The target is the ATP-cone domain of the transcriptional repressor NrdR from Streptococcus pneumoniae.

Target sequence: LVVVKKDGTREQFSRDKIFNGIIRSAQKRPVSSDEINMVVNRIEQKLRGRNENEIQSEDIGSLVMEELAELDEITYVRFASVYRSFKDVSE

Starting antibody Fv, with heavy (HC) and light (LC) chains each numbered sequentially: VH: QVQLVQSGAEVKKPGASVKVSCKASGYTFTKHFMHWVRQAPGQGLEWVGWIFIRRDSAFYAQKFRGRVTMTRDTSISTAYMELSRLRSDDTAVYYCARGRVIFGINIHALDPWGRGTLVTVSS VL: QAVLTQPPSVSGAPGQRVTISCTGSSSISGGGQVVHWYQQLPGTAPKLLIYENDERPSGVPDRFSGSKSGTSASLAITGLQAEDEADYYCQSLDLSTLTFVFGGGTQLTVL

The predicted pose of the binder on its target:
């Protein structure tokens, strides 16, 4: 499963990038690592269920924001604030 | 069409409280933030806080913590802002404005705005 | 302690180009936060004019444009018209405090 970024570069889908991006936004919030893992699992299942070889990084960002709005609105606000490019979250 | 209809003007004495309402229509009320912004006569815009409607979770500017409460009633698509222990310098027009949770566009931008509710605090 | 600084006023003649600056303190601008712009016509509520630095909502004429470079954002109005006479506010989010911050506003006069 390949991720196409906004600048056209390609990389392999990485659960760890998504997880680490959420962890950074969830600092000092009542959100467990288990909850974040379940969020990442649901996102991966949705993406792989499309039967597509490539996905846009914007689609990942959208799914993360949808999940975080249900999980913790402060985490959502922090994540959304840096979302202009999904690549920035993976650092 | 998206609309935010606010309650009418209020005149209050110092020490009283005021509760302003903002009725939303034309969109899914529970999926978005509602912000409150005030403007004193002849002055600029001042952010008061937001409420995330779905979770009934509010966040206030430090200046207003302890005096402001933001609530909502999802059965009538209405958000509320209550400001207590009013002072003369709380005289302002109070606006509600929608903060959209829509993917990738105007996150943290405010659109639309209500027409405002004038709150006058005088002895 | 986030601050967005705008000039208090600008003016221009019909047909001219004007720009309005919006400069953020390091906690906003250094964080890479986007800037939104609002127009407030006399006696009315603010209206979203430009979002995410340079995007125009539907219904906003293309003579309004925005840009951002480093700590500074700019709203440009070309082909200035009398109905552009209004107050203009920039707005951003201070990520460190999660505080919405407005600039002080700029009064545009069309001469």
């Amino acid at each position: 499963l390949v991720v196409v970024k906004k600048d056209g570069t390609r990389e392999q889908f990485s659960r760890d990038k998504i997880f680490n991006g959420i962890i950074r936004s969830a600092q000092k919030r009542p959100v467990s690592s288990d909850e974040i893992n379940m969020v990442v699992n649901r996102i991966e299942q949705k993406l792989r269920g499309r039967n597509e070889n490539e996905i846009q990084s914007e689609d990942i960002g959208s799914l993360v924001m949808e999940e975080l709005a249900e999980l913790d609105e402060i985490t959502y606000v922090r994540f959304a604030s840096v979302y202009r490019s999904f690549k920035d979250v993976s650092e | 069409q998206v609309q935010l209809v606010q309650s009418g003007a209020e005149v209050k004495k110092p020490g009283a409280s005021v509760k302003v309402s903002c009725k939303a229509s034309g969109y899914t009320f529970t999926k978005h933030f509602m912000h409150w912004v005030r403007q004193a006569p002849g002055q600029g815009l001042e952010w008061v806080g937001w409420i995330f409607i779905r979770r009934d979770s509010a966040f206030y500017a430090q200046k207003f913590r302890g005096r402001v409460t933001m609530t909502r009633d999802t059965s009538i698509s209405t958000a509320y802002m209550e400001l207590s222990r009013l002072r003369s310098d709380d005289t302002a027009v109070y606006y509600c404005a929608r903060g959209r949770v829509i993917f990738g566009i105007n996150i943290h931008a405010l659109d639309p705005w209500g027409r405002g509710t004038l709150v006058t605090v005088s002895s | 302690q986030a601050v967005l600084t705008q000039p208090p006023s600008v003016s221009g003649a019909p047909g001219q180009r004007v720009t309005i600056s919006c400069t953020g303190s390091s906690s906003i601008s250094g964080g890479g936060q986007v800037v939104h712009w609002y127009q407030q016509l006399p006696g009315t509520a603010p209206k979203l004019l430009i979002y995410e630095n340079d995007e125009r909502p539907s219904g906003v004429p293309d003579r309004f444009s925005g840009s951002k470079s480093g700590t500074s954002a700019s709203l440009a109005i070309t082909g200035l018209q009398a109905e552009d006479e209004a107050d203009y506010y920039c707005q951003s989010l201070d990520l460190s405090t999660l505080t919405f911050v407005f600039g002080g506003g700029t009064q545009l006069t069309v001469l």

Every structure and binding effect described here is computed rather than measured.

Q: Round 1 makes HC R55K and G104N. HC R55 hydrogen-bonds to the backbone of target E70 and forms a salt bridge with target E73, while HC G104 grazes target M65. Is the variant predicted to bind less or more avidly than the starting baseline?

A: Less avidly, so the baseline stays. No reliable pose emerges, leaving no contacts to explain why.

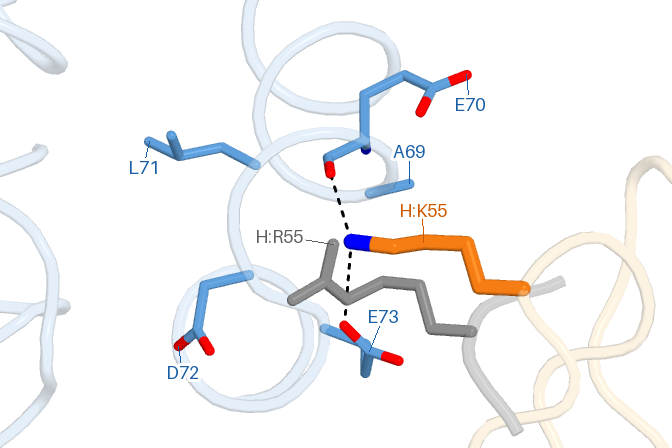
HC R55K beside target E70 and E73, with the old side chain gray, the new one orange and target residues blue. Only one of the repeated predictions is pictured each time, with dashes for its possible hydrogen bonds; the text counts only contacts that most of the models share.

Q: Round 2 combines HC R55K and G104N with HC N106P and H108Q. HC N106 has no stable contact, while HC H108 rests against target V77 and S81, hydrogen-bonding to the latter. How would you rate the predicted effect?

A: Highly beneficial, and this becomes the baseline. The pose shifts: HC P106 sits against target Y76 and A80, the HC N104 backbone hydrogen-bonds to target Y76, HC K55 retains arginine's bonds, and HC Q108 only brushes target V77. The added pair accounts for the turnaround, plausibly because proline stiffens the loop and covers a nonpolar patch.

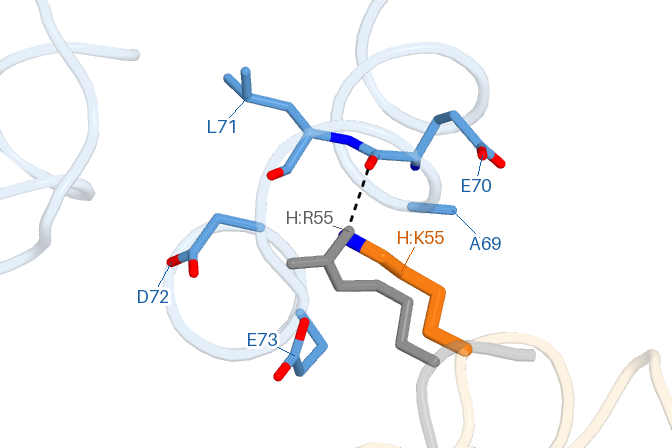
HC R55K in round 2, with target A69 through E73.

Q: Round 3 makes HC F33L, HC I53P and LC G31P. Of the old residues, only HC F33 holds the target, at Y76 and V77. Is this variant a stronger predicted binder?

A: No, it is probably weaker, and is dropped. HC L33 scarcely reaches target V77, and HC N104 loses its bond to target Y76. Either loss may contribute.

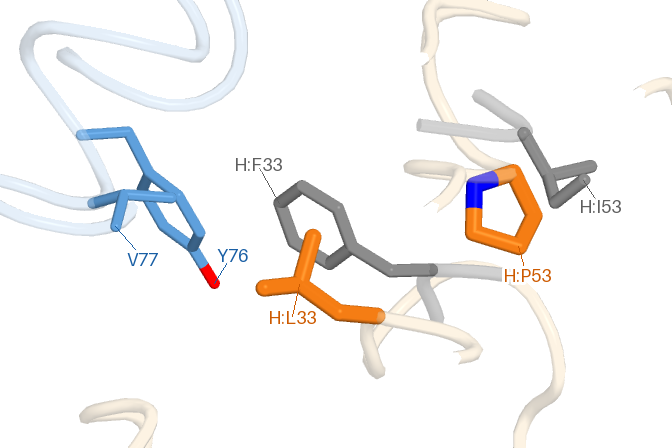
HC F33L and I53P, with target Y76 and V77.

Q: Round 4 repeats those three substitutions and adds LC P57L, at a position without stable target contact. Does the set weaken predicted binding?

A: No, it strengthens it slightly, and all four are kept. The same losses recur, but HC R54 gains a salt bridge to target E66. LC P57L alone separates this variant from the previous one, yet the leucine makes no lasting contact, so its effect is presumably indirect.

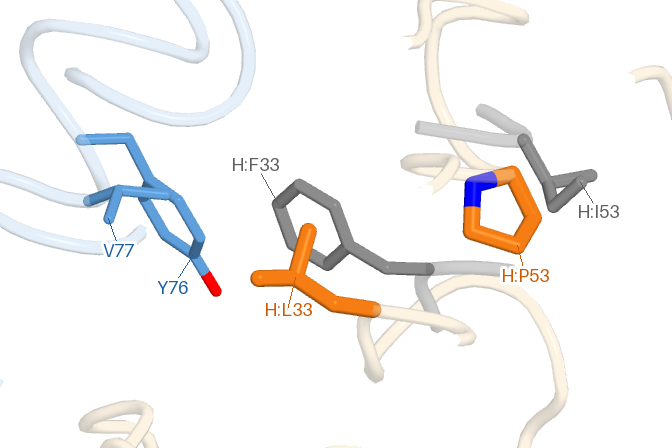
HC F33L and I53P in round 4, with target Y76 and V77.

Q: Round 5 makes HC N104P and P106N. HC N104 now hydrogen-bonds to the side chain and backbone of target S62, and HC P106 nestles against target M65, Y76 and A80. Is the variant expected to bind less well than the baseline?

A: Yes, far weaker binding is predicted, and the baseline stands. There is no dependable pose, but proline cannot reproduce asparagine's side-chain hydrogen bonds, and asparagine may suit the nonpolar patch poorly.

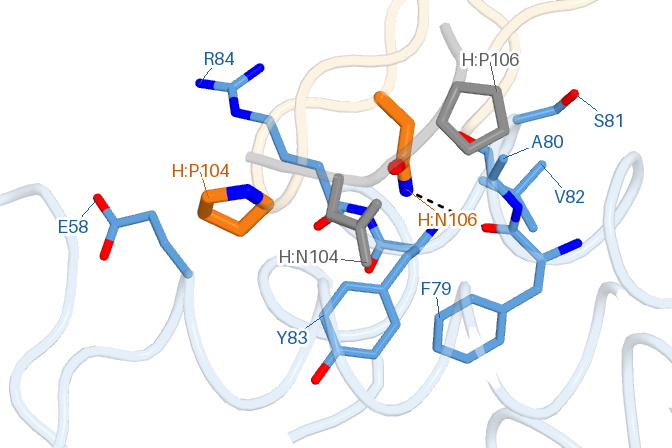
HC P106N and N104P, with the old binder laid onto the new pose, and target E58 and F79 through R84.

Q: Round 6 makes HC R100L and F103N. HC R100 has no persistent contact, and HC F103 skims target S62. Is predicted binding impaired?

A: Not at all; it is slightly enhanced, and both carry forward. The new residues engage the target no more than the old, and HC I105 loses contact with target M65, so the contacts do not explain the gain.

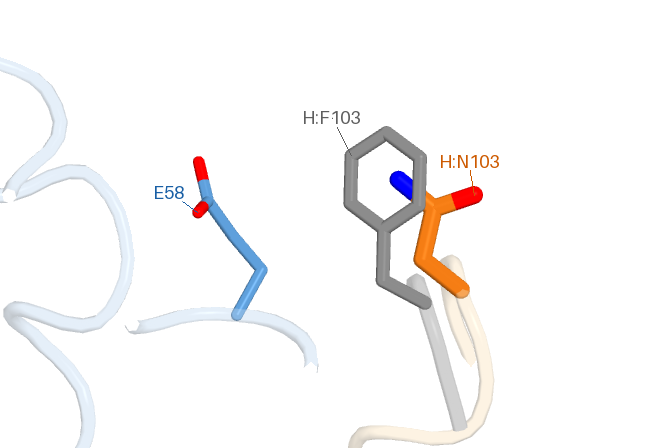
HC F103N, with target E58.

Q: Round 7 makes HC R54I and F59L with LC L93I and L95V. HC R54 lies against target A69 and E70, forming a salt bridge with the latter, and HC F59 covers target I74. Both LC leucines graze target S81, and LC L93 also grazes target V77. Should this variant be expected to bind less or more avidly?

A: Less avidly, so none is kept. Both new LC residues press closer to target S81, but HC I54 and L59 hardly reach their partners. Losing the charge pair and the aromatic contact probably outweighs the LC gains.

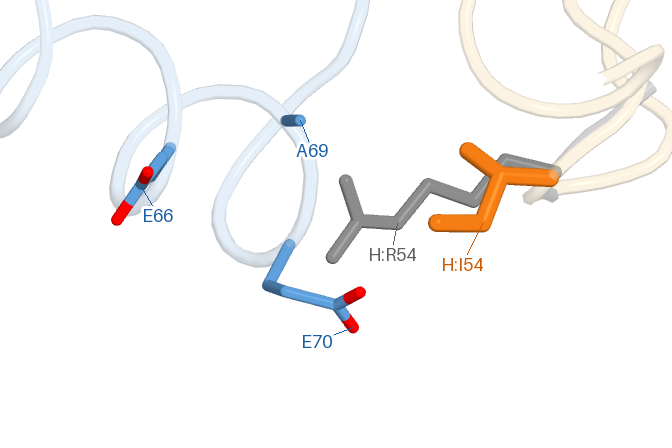
HC R54I, with target E66, A69 and E70.

Q: Round 8 makes LC I28F and Q33N, replacing residues without stable target contacts. How would you rate the predicted effect?

A: Neutral, most likely, and the baseline is unchanged. Neither new residue engages the target, which may explain the tie despite some shifting contacts at HC I105 and Q108.

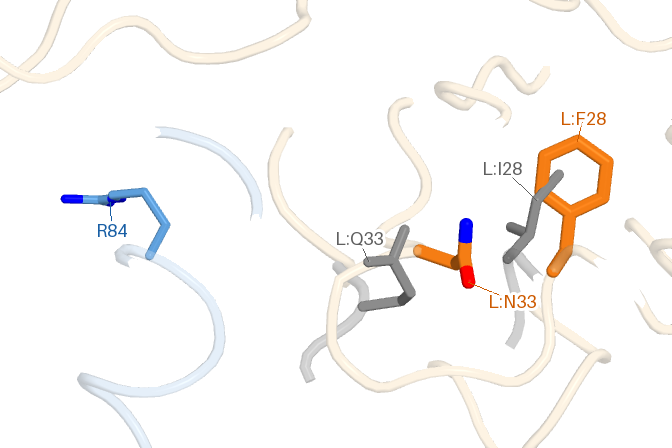
LC Q33N and I28F, with target R84.

Q: Round 9 makes HC I102G, HC P106N and LC L95I. HC I102 has no lasting contact, HC P106 sits against target M65, Y76 and A80, and LC L95 brushes target S81. Is this a stronger predicted binder?

A: No, it is far weaker, has no reliable pose, and is discarded. HC P106N also appears in round 5, which casts suspicion on losing the proline, although glycine could loosen the loop too.

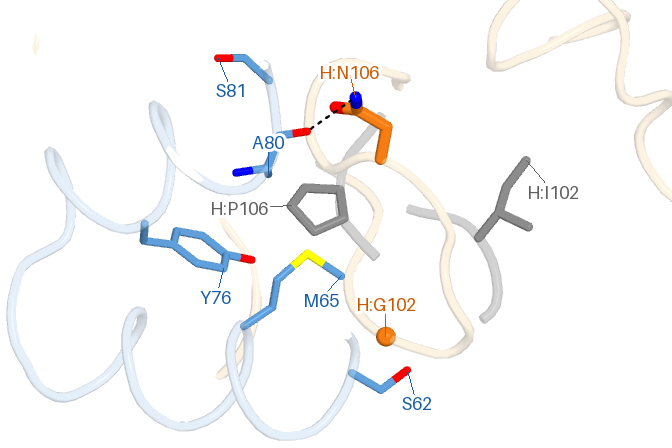
HC P106N and I102G, with target M65, Y76 and A80.

Q: Round 10 makes HC V101I, HC I107K and LC T97S. None of the old residues consistently touches the target in the baseline. Do these substitutions weaken predicted binding?

A: No, they strengthen it slightly and join the baseline. HC I101 just reaches target Y76, while HC K107 and LC S97 find no steady partner. HC Q108 gains a hydrogen bond to the backbone of target V77, so the loop may settle a little better.

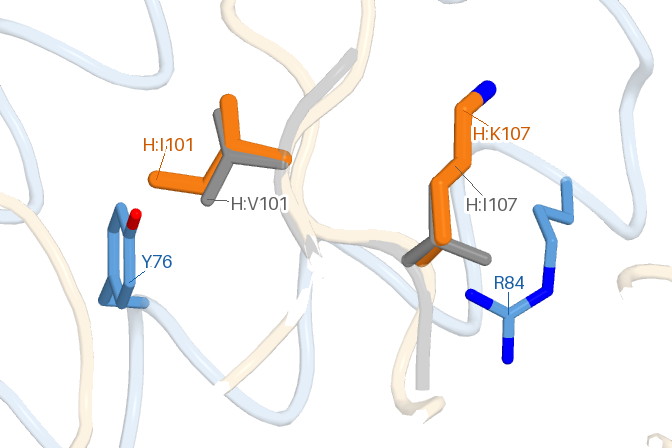
HC I107K and V101I, with target Y76 and R84.

Q: Round 11 makes HC R54K and K55Y. HC R54 contacts target A69 and pairs with target E70, whose backbone hydrogen-bonds to HC K55. Would this variant be expected to bind less well than the baseline?

A: Yes, weaker binding is predicted, so both are dropped. HC K54 keeps the salt bridge but loses the packing, and HC Y55 hydrogen-bonds to target A69 and E70. Nearby, HC F52 and S57 lose some packing. That disturbance, or having less positive charge beside an acidic surface, may be responsible.

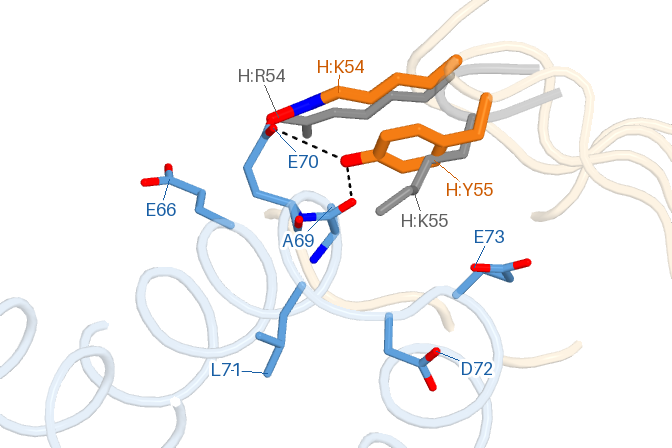
HC K55Y and R54K, with target A69, E70 and E73.

Q: Round 12 makes HC W50F, R54K and S57K with LC G32L. HC W50 spans target E73, I74 and V77, HC R54 pairs with target E70, HC S57 hydrogen-bonds to target E73, and LC G32 grazes target S85. Is predicted binding impaired?

A: Yes, impaired, and the baseline holds. HC K54 preserves arginine's contacts and LC L32 leans on target S85, but HC F50 reaches only target V77 and HC K57 lacks serine's hydrogen bond. A poorer fit around target E73 and I74 is a likely cause.

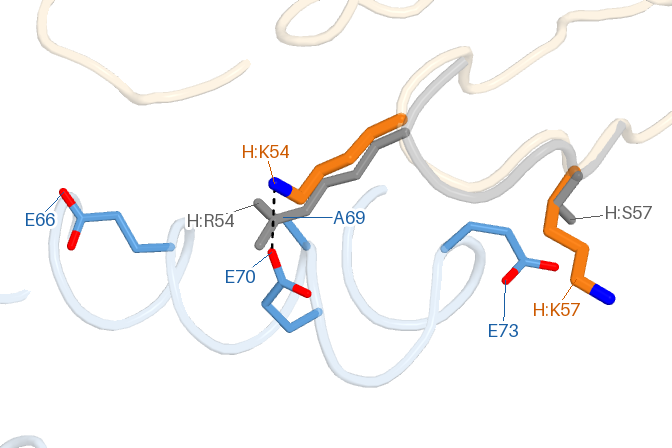
HC R54K and S57K, with target E66, A69, E70 and E73.

Q: Round 13 makes HC R54K, K55R and N104P. HC R54 and K55 both engage target E70, and HC N104 hydrogen-bonds to target S62. Is the variant predicted to bind less or more avidly?

A: Far less avidly, with no trustworthy pose, so it is set aside. HC N104P, shared with round 5, is a plausible culprit, although HC R54K also appears only in unsuccessful variants, and neither is tested alone.

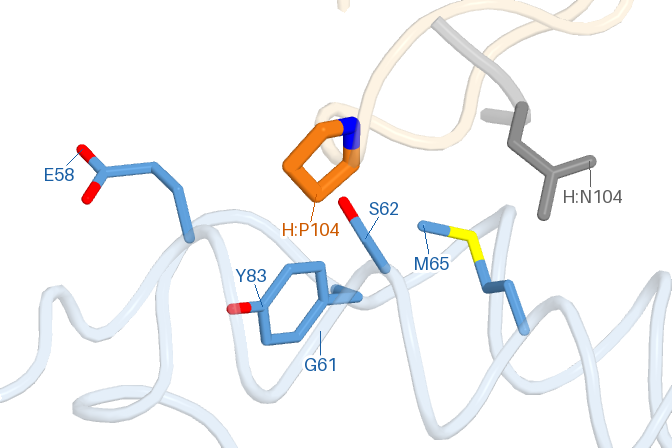
HC N104P, with the old binder laid onto the new pose, and target G61, S62, M65 and Y83.

Q: Round 14 makes HC Q108H and LC V34A. HC Q108 hydrogen-bonds to the backbone of target V77, and LC V34 rests on target R84. How would you rate the predicted effect?

A: Slightly beneficial, most likely, and both are kept. LC A34 lets go of the target, but HC H108 retains the hydrogen bond and adds packing against target V77, A80 and S81, while HC K55 regains its salt bridge to target E73. The ring probably fits this surface better, which suggests that round 2 owes more to HC N106P than to HC H108Q.

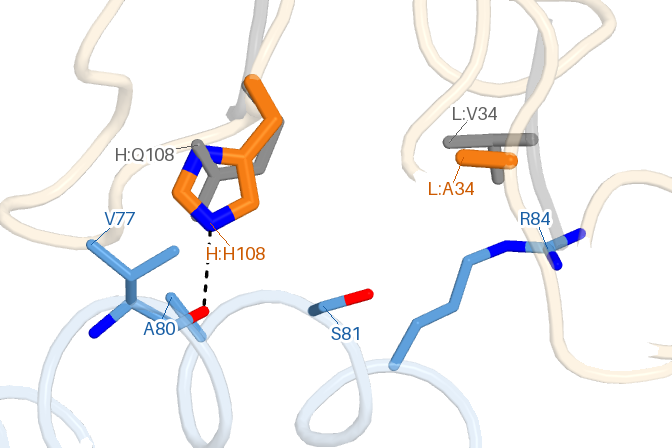
HC Q108H and LC V34A, with target V77, A80, S81 and R84.

The round 14 design is the best overall, with a confidently modelled interface and far better predicted binding than the start: VH: QVQLVQSGAEVKKPGASVKVSCKASGYTFTKHLMHWVRQAPGQGLEWVGWIFPRKDSAFYAQKFRGRVTMTRDTSISTAYMELSRLRSDDTAVYYCARGLIINNIPKHALDPWGRGTLVTVSS VL: QAVLTQPPSVSGAPGQRVTISCTGSSSISGPGQAVHWYQQLPGTAPKLLIYENDERLSGVPDRFSGSKSGTSASLAITGLQAEDEADYYCQSLDLSSLTFVFGGGTQLTVL

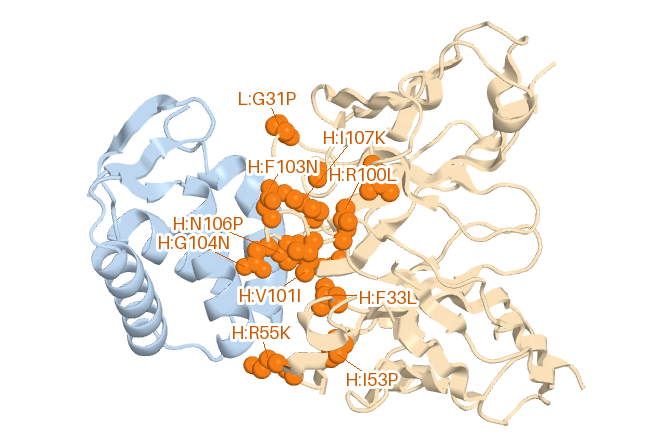
The final complex, with the target pale blue, the binder pale orange and side chains that differ from the start as orange spheres.

Against this helical face, the predictions favor a third HC loop that combines polar and nonpolar contacts: HC N104 hydrogen-bonding to target S62, HC I105 against target G61 and Y83, a rigid HC P106 on target M65, Y76 and A80, and the HC H108 ring over target V77, A80 and S81.

At the acidic target residues E70 and E73, they favor positive side chains, HC R54 and K55, with a small hydrogen-bonding partner, HC S57. The aromatic HC W50, F52 and F59 cover the adjoining target A69, I74, Y76 and V77, while LC L98 lies against target R78.

The predictions disfavor variants that put proline at HC 104, remove it from HC 106, replace HC R54, strip the charge from HC 55, enlarge HC S57 or shrink HC W50 or F59. Because these substitutions come in groups, each individual preference remains an inference.